The surface covered by this 91-residue minibinder combines a helix bearing both nonpolar and acidic side chains, neighbouring loops, and a C-terminal strand rich in lysine and phenylalanine. It belongs to a Eubacteriales protein containing a HicB-like antitoxin domain.

Target sequence: MKVAYYAVFNYDEYDPSEKKYGISILFPDIPAANTCARSEKEGLAMALDVLQLTLIDEDPTSYPQASPLEKISLKEHEKAILIQYDTKQIDSSKFKFF

Starting binder sequence: MLEVRIDGDLVYVYFEHDGVRLNIVADLERNEVRVESNDPGIEVIMKKVPVPPSAKPVASKFVRNDDYAVLVEVYREGDIIYVSVKVRDPN

The predicted pose of the binder on its target:
């Protein structure tokens, strides 16, 4: 099953000359899936991780409906990045639950 | 308030809500979890399975280092607090 949701990356506090968590990342359709990153490269990896972790133990019939890009409001220093994976490619042995 | 910290193969979770304080340690190497609560009237359930629909989300926190990605989710239904600690090994 293919999973795809837009994440909104907010750069208001981002300074590329510093190694601080200045990029805020959220999923408009998944309020619990949010994080921050020190670079865009790190942010892409973290967005994928938090999305997978949020959904890994959920029934696919309970997944939120994904908003199309045109329904996502972006502020001046924001961009929407599509985060996607195929559930068939997930290695479930790498997950632990407590 | 929900705080999560990774130290080696241990995940430390501190949760505080309405005077209830929880300290949770998940040992990723031994696959064990220990829970301490200040309030004997609150039942704490560690969840490996879906939380009941009637339980309301209270907090979530995602943290990551080079070794682990960890998502902690907390739900509450009256005197029951459900805590989910989900971990992915990125290697």
């Amino acid at each position: 099953m293919k999973v795809a949701y837009y994440a909104v990356f907010n750069y208001d506090e981002y300074d590329p000359s510093e190694k601080k968590y200045g990029i805020s990342i959220l999923f408009p359709d998944i309020p619990a899936a949010n994080t921050c990153a020190r670079s865009e490269k790190e942010g892409l990896a973290m967005a994928l991780d938090v999305l997978q972790l949020t959904l890994i133990d959920e029934d696919p019939t309970s997944y939120p409906q994904a908003s199309p890009l045109e329904k996502i409001s972006l502020k001046e220093h924001e961009k929407a990045i599509l985060i996607q994976y195929d559930t068939k490619q997930i290695d479930s042995s790498k997950f632990k639950f407590f | 308030m929900l705080e999560v910290r990774i130290d080696g193969d241990l995940v430390y979770v501190y949760f505080e809500h309405d005077g209830v304080r929880l300290n949770i340690v998940a040992d990723l190497e031994r696959n064990e979890v220990r829970v301490e609560s200040n309030d004997p009237g609150i039942e704490v359930i560690m969840k490996k399975v879906p939380v009941p629909p009637s339980a309301k989300p209270v907090a979530s926190k995602f943290v990551r280092n080079d070794d682990y990605a960890v998502l902690v989710e907390v739900y509450r239904e009256g005197d029951i607090i459900y805590v989910s600690v989900k971990v992915r090994d990125p290697n």

All structures and outcomes here were computed, and none was measured in an assay. In the starting model, binder strands 6 and 7 lay against the target helix, while strand 8 paired with the target's C-terminal strand. Each trial made one or more swaps in the parent, the best binder design up to that point, and was compared with it.

## Trial 1: P90→L

The swap P90→L, in the binder's tail, ranked better and was kept. Proline had made no steady target contact, and leucine only grazed target D49. Removing proline may have relaxed the backbone just past strand 8, but the contacts did not explain the gain.

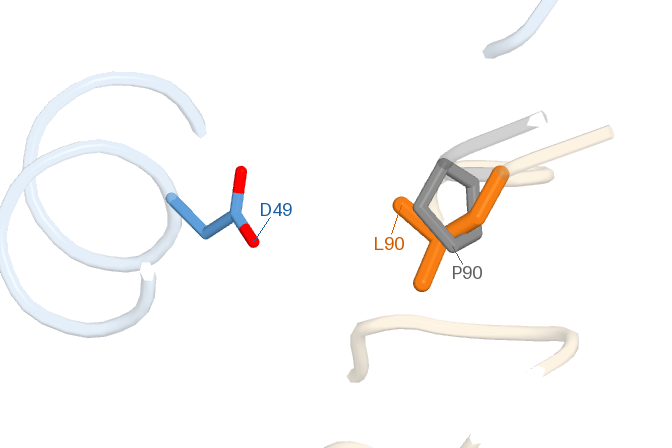
P90→L beside target D49, with the old side chain gray, the new one orange and target residues blue. Only one of the repeated predictions is pictured each time, with dashes for its possible hydrogen bonds; the text goes by what most predictions agree on, which may be fewer bonds.

## Trial 2: R88→L

On strand 8, R88→L was predicted to be beneficial and was carried forward. Arginine had formed a salt bridge with target D49 and a hydrogen bond to Q52, and rested against F95. Leucine gave up both polar links and nestled among target D49, L53, K94 and F95. A compact nonpolar side chain apparently suited this junction of helix and strand better than a long charged one.

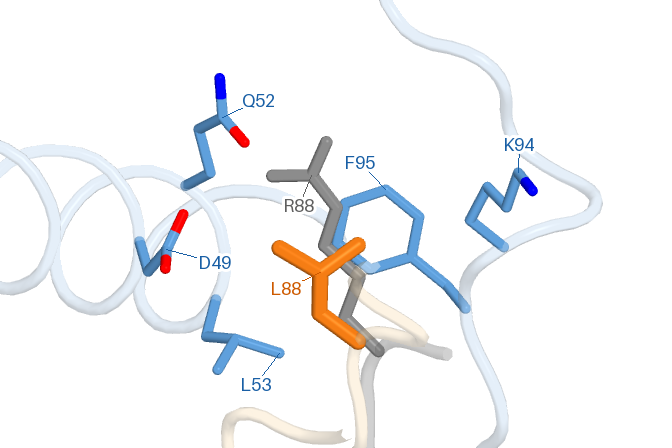
R88→L among target D49, Q52, L53, K94 and F95.

## Trial 3: E32→S

With E32→S on strand 4, the design ranked about the same, so the parent stayed. Both side chains merely brushed target F98, leaving little to gain or lose.

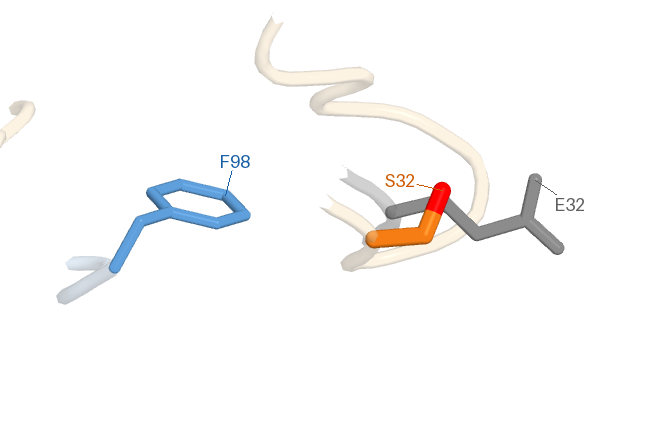
E32→S near target F98.

## Trial 4: D89→L

D89→L on strand 8 was predicted to be neutral and was not kept. Both residues lay against target K94 and shared a backbone hydrogen bond with it, a bond that needs no particular side chain. Leucine also reached target K96, and a few contacts shifted elsewhere, with no net benefit.

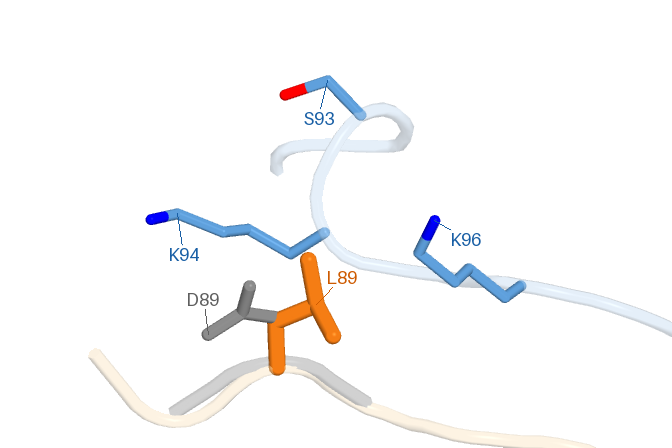
D89→L with target S93, K94 and K96.

## Trial 5: A26→Y, F62→H, K86→H

Together, A26→Y, F62→H and K86→H ranked far worse and were discarded. Position 26 on strand 3 still touched target F98. On strand 6, F62 had spanned target T35, M46, D49, V50 and L53; histidine added a hydrogen bond to T35 but left D49 and L53.

On strand 8, K86 had hydrogen-bonded to the backbone of target L53 and T54 and formed a salt bridge with D57. Of these polar links, histidine kept only the one to L53. Several binder contacts with target K96 and F98 also disappeared, and no single swap could be blamed.

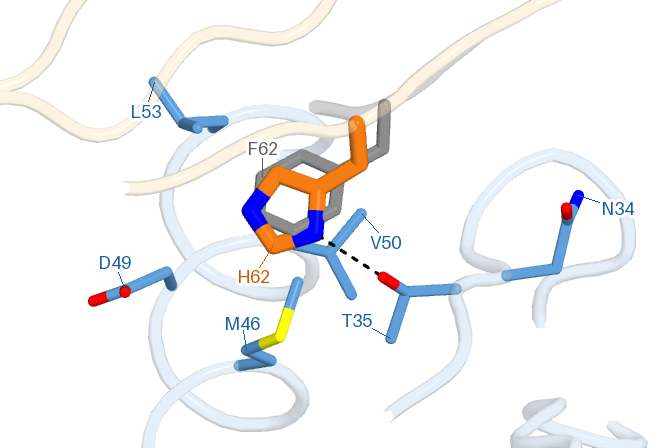
F62→H with target T35, M46, D49, V50 and L53.

## Trial 6: R64→A, K86→L, L88→N

The variant carrying R64→A, K86→L and L88→N was expected to be a much weaker binder and was dropped. Alanine at 64, on strand 6, lost the salt bridge to target D49. Leucine at 86 touched target L53, I56 and F97 but could make none of lysine's polar bonds. Asparagine at 88 kept target L53 and F95 while losing D49 and K94. Any of these losses may have contributed.

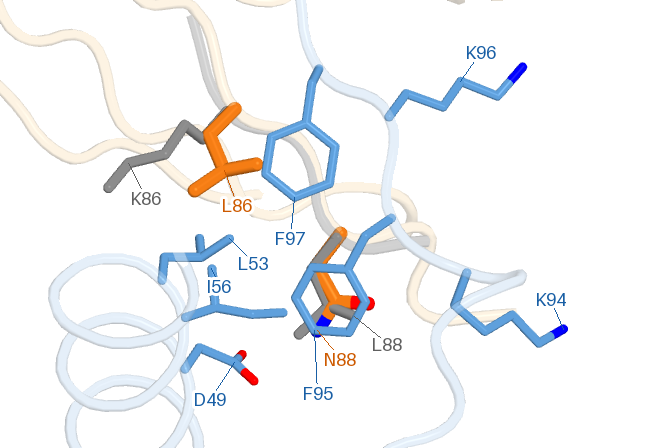
K86→L and L88→N with target D49, L53, I56, K94, F95 and F97.

## Trial 7: K47→R, P57→L, S84→K

Combining K47→R, P57→L and S84→K gave a design that ranked better and became the parent. The old residues had scarcely met the target. Now loop residue R47 lay against target F97 and F98, L57 on strand 6 covered target P31 and A32, and K84 on strand 8 formed salt bridges with target D57 and E58. A wider footprint and complementary charge probably helped, although the credit belonged to the set.

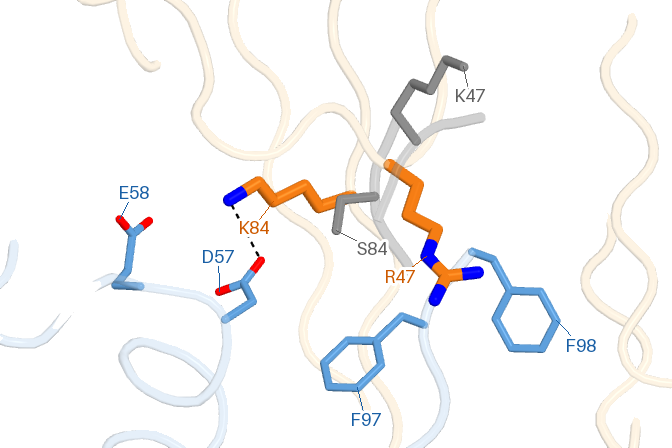
S84→K and K47→R with target D57, E58, F97 and F98.

## Trial 8: F62→W, A69→N, V87→D

The swaps F62→W, A69→N and V87→D were jointly predicted to be strongly deleterious, and the parent stood. Despite its size, tryptophan lost contact with target D49 and L53. On strand 7, asparagine hydrogen-bonded to target D49, which alanine had simply touched. Aspartate at 87 preserved the backbone bond to target K96, but binder N31 and N91 lost their bonds to the target's terminal strand. Aspartate is a poor strand former and may have unsettled that region, though its effect was not isolated.

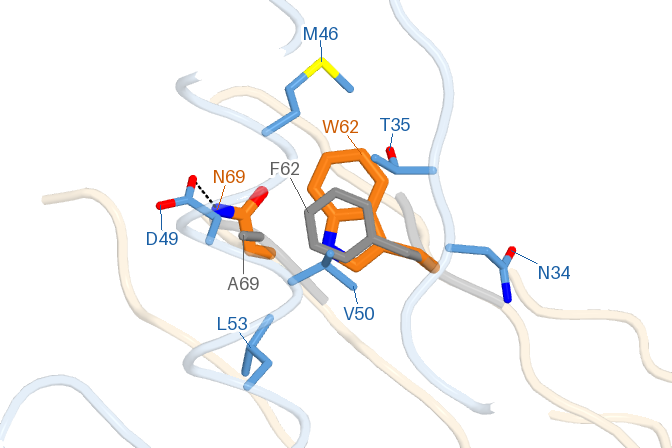
F62→W and A69→N with target T35, M46, D49, V50 and L53.

## Trial 9: F62→L

On its own, F62→L ranked level with the parent and was not adopted. Leucine retained target T35, M46 and V50 while releasing D49 and L53. Histidine and tryptophan had lost the same two contacts, so that loss alone was unlikely to explain trials 5 and 8. An aromatic ring seemed dispensable here.

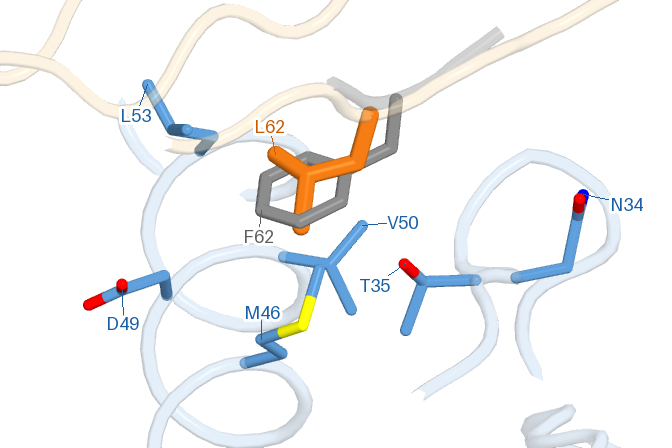
F62→L with target T35, M46, D49, V50 and L53.

## Trial 10: R47→K, L71→F, K86→Y

A far weaker binder was predicted for R47→K, L71→F and K86→Y, and none was kept. Lysine at 47 traded packing against target F97 and F98 for a backbone bond to F98. Phenylalanine at 71, on strand 7, kept target L53 and T54 and added A32, while binder L57 lost target P31 and A32. Tyrosine at 86 hydrogen-bonded to target D57 but lacked lysine's salt bridge and bonds to the helix backbone, one plausible cost among several.

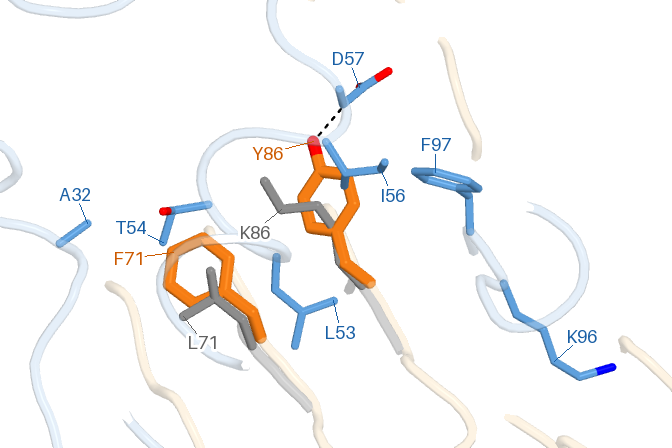
K86→Y and L71→F with target A32, L53, T54, D57 and F97.

## Trial 11: R47→F

R47→F was predicted to be neutral, leaving the parent in place. Phenylalanine preserved packing against target F97 and F98, reached D57 and gained a backbone bond to F98. This loop position apparently did not need a positive charge.

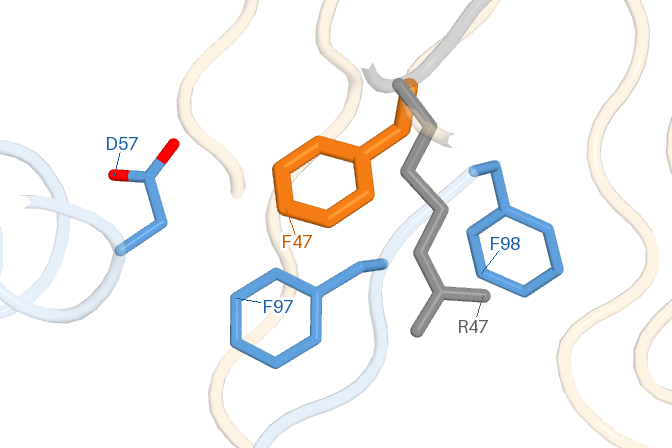
R47→F with target D57, F97 and F98.

## Trial 12: F62→Y, K86→Q, L88→Q

The design with F62→Y, K86→Q and L88→Q ranked worse and was set aside. Tyrosine kept all of phenylalanine's contacts and added a hydrogen bond to target D49. Glutamine at 86 lost the polar bonds to target L53, T54 and D57, and glutamine at 88 touched only target F95. Binder R47 gained a salt bridge to target D57 as binder K84 lost one. The contacts pointed toward the glutamines, but neither was tested alone.

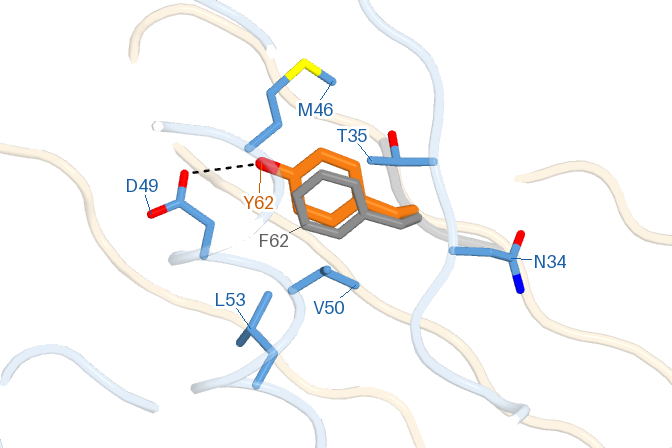
F62→Y with target T35, M46, D49, V50 and L53.

## Trial 13: R47→M

After R47→M the ranking was essentially unchanged, and arginine stayed. Methionine likewise lay against target F97 and F98, and also met D57. As in trial 11, a sizeable side chain seemed sufficient beside these rings.

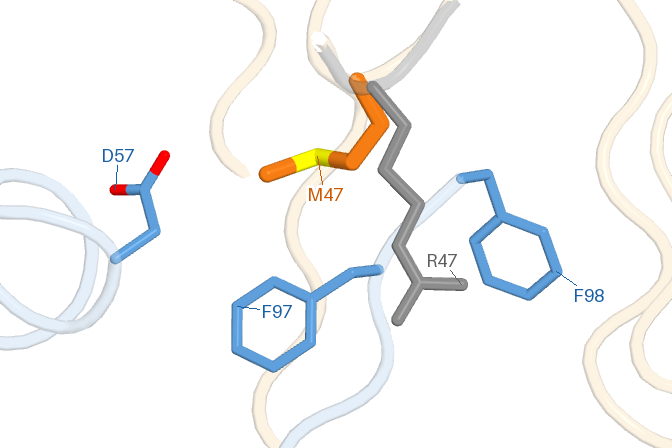
R47→M with target D57, F97 and F98.

## Trial 14: V49→N

The loop variant V49→N was expected to bind about as well as the parent and was not retained. Valine had only skimmed target D57, whereas asparagine hydrogen-bonded to its backbone. The new bond may merely have repaid the cost of displacing water.

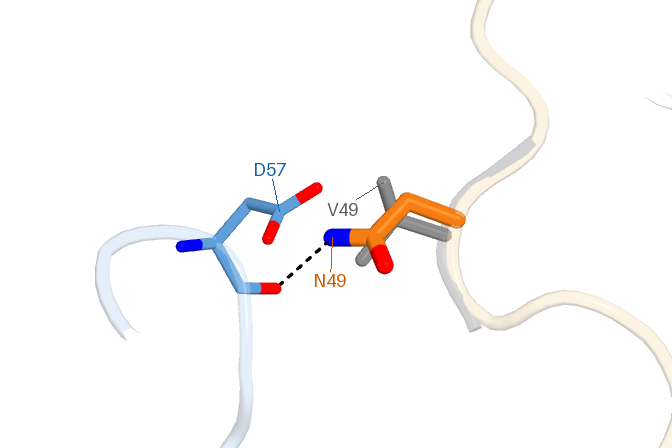
V49→N beside target D57.

## Trial 15: D89→E

The prediction for D89→E was neutral, so aspartate remained. Glutamate made the same backbone bond and packing contact with target K94. Together with trial 4, this suggested that position 89 worked mainly through its backbone.

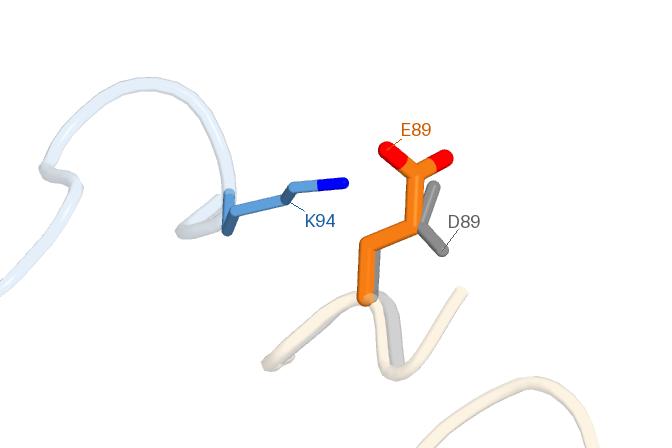
D89→E beside target K94.

## Trial 16: K86→W

The single swap K86→W ranked far worse and was rejected. Tryptophan still lay against target L53, D57 and F97, but the bonds to the L53 and T54 backbone and the D57 salt bridge vanished. Binder K84 also lost its salt bridges to target D57 and E58.

The C-terminal end of a helix exposes carbonyl oxygens, which here sat beside acidic side chains. Lysine's ammonium group probably satisfied this site as a bulky ring could not. That reading fitted the poorer ranking of every design with histidine, leucine, tyrosine or glutamine at 86.

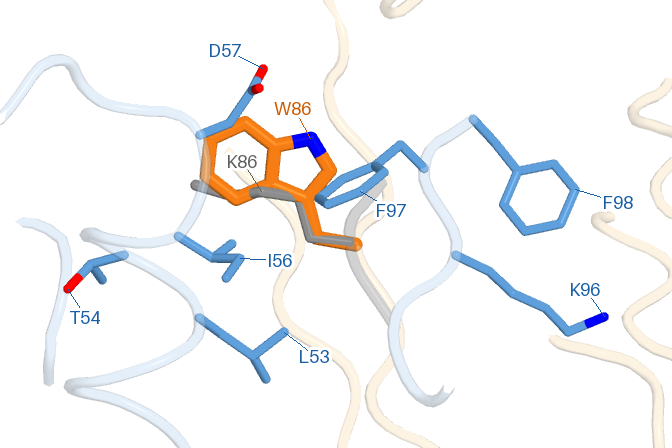
K86→W with target L53, T54, I56, D57 and F97.

## What the target wants

The best design came from trial 7 and carried K47→R, P57→L, S84→K, R88→L and P90→L. It ranked far better than the start, and its interface was predicted with confidence.

Final binder sequence: MLEVRIDGDLVYVYFEHDGVRLNIVADLERNEVRVESNDPGIEVIMRKVPVPPSAKLVASKFVRNDDYAVLVEVYREGDIIYVKVKVLDLN

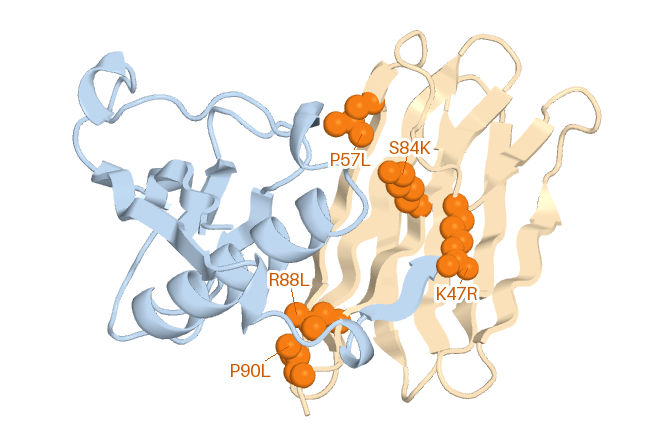
The final complex, with the target pale blue, the binder pale orange and side chains that differ from the start as orange spheres.

The predictions favored a binder whose positions 85, 87 and 89 paired through their backbones with target F98, K96 and K94. Between them, they favored lysine at 86 for the acidic end of the target helix and leucine at 88 for target L53 and F95. At binder position 62, either phenylalanine or leucine served to cover target T35, M46 and V50. Binder R47, L57 and K84 helped as a group, with phenylalanine or methionine equally acceptable at 47, and leucine outranked proline at 90.

The clearest change to avoid was replacing binder K86. Polar residues at 88 were also disfavored, whereas histidine or tryptophan at 62 and aspartate at 87 were suspect only as parts of poorly ranked combinations. The swaps tried at binder positions 32, 49 and 89 brought no predicted benefit, even when they added contacts.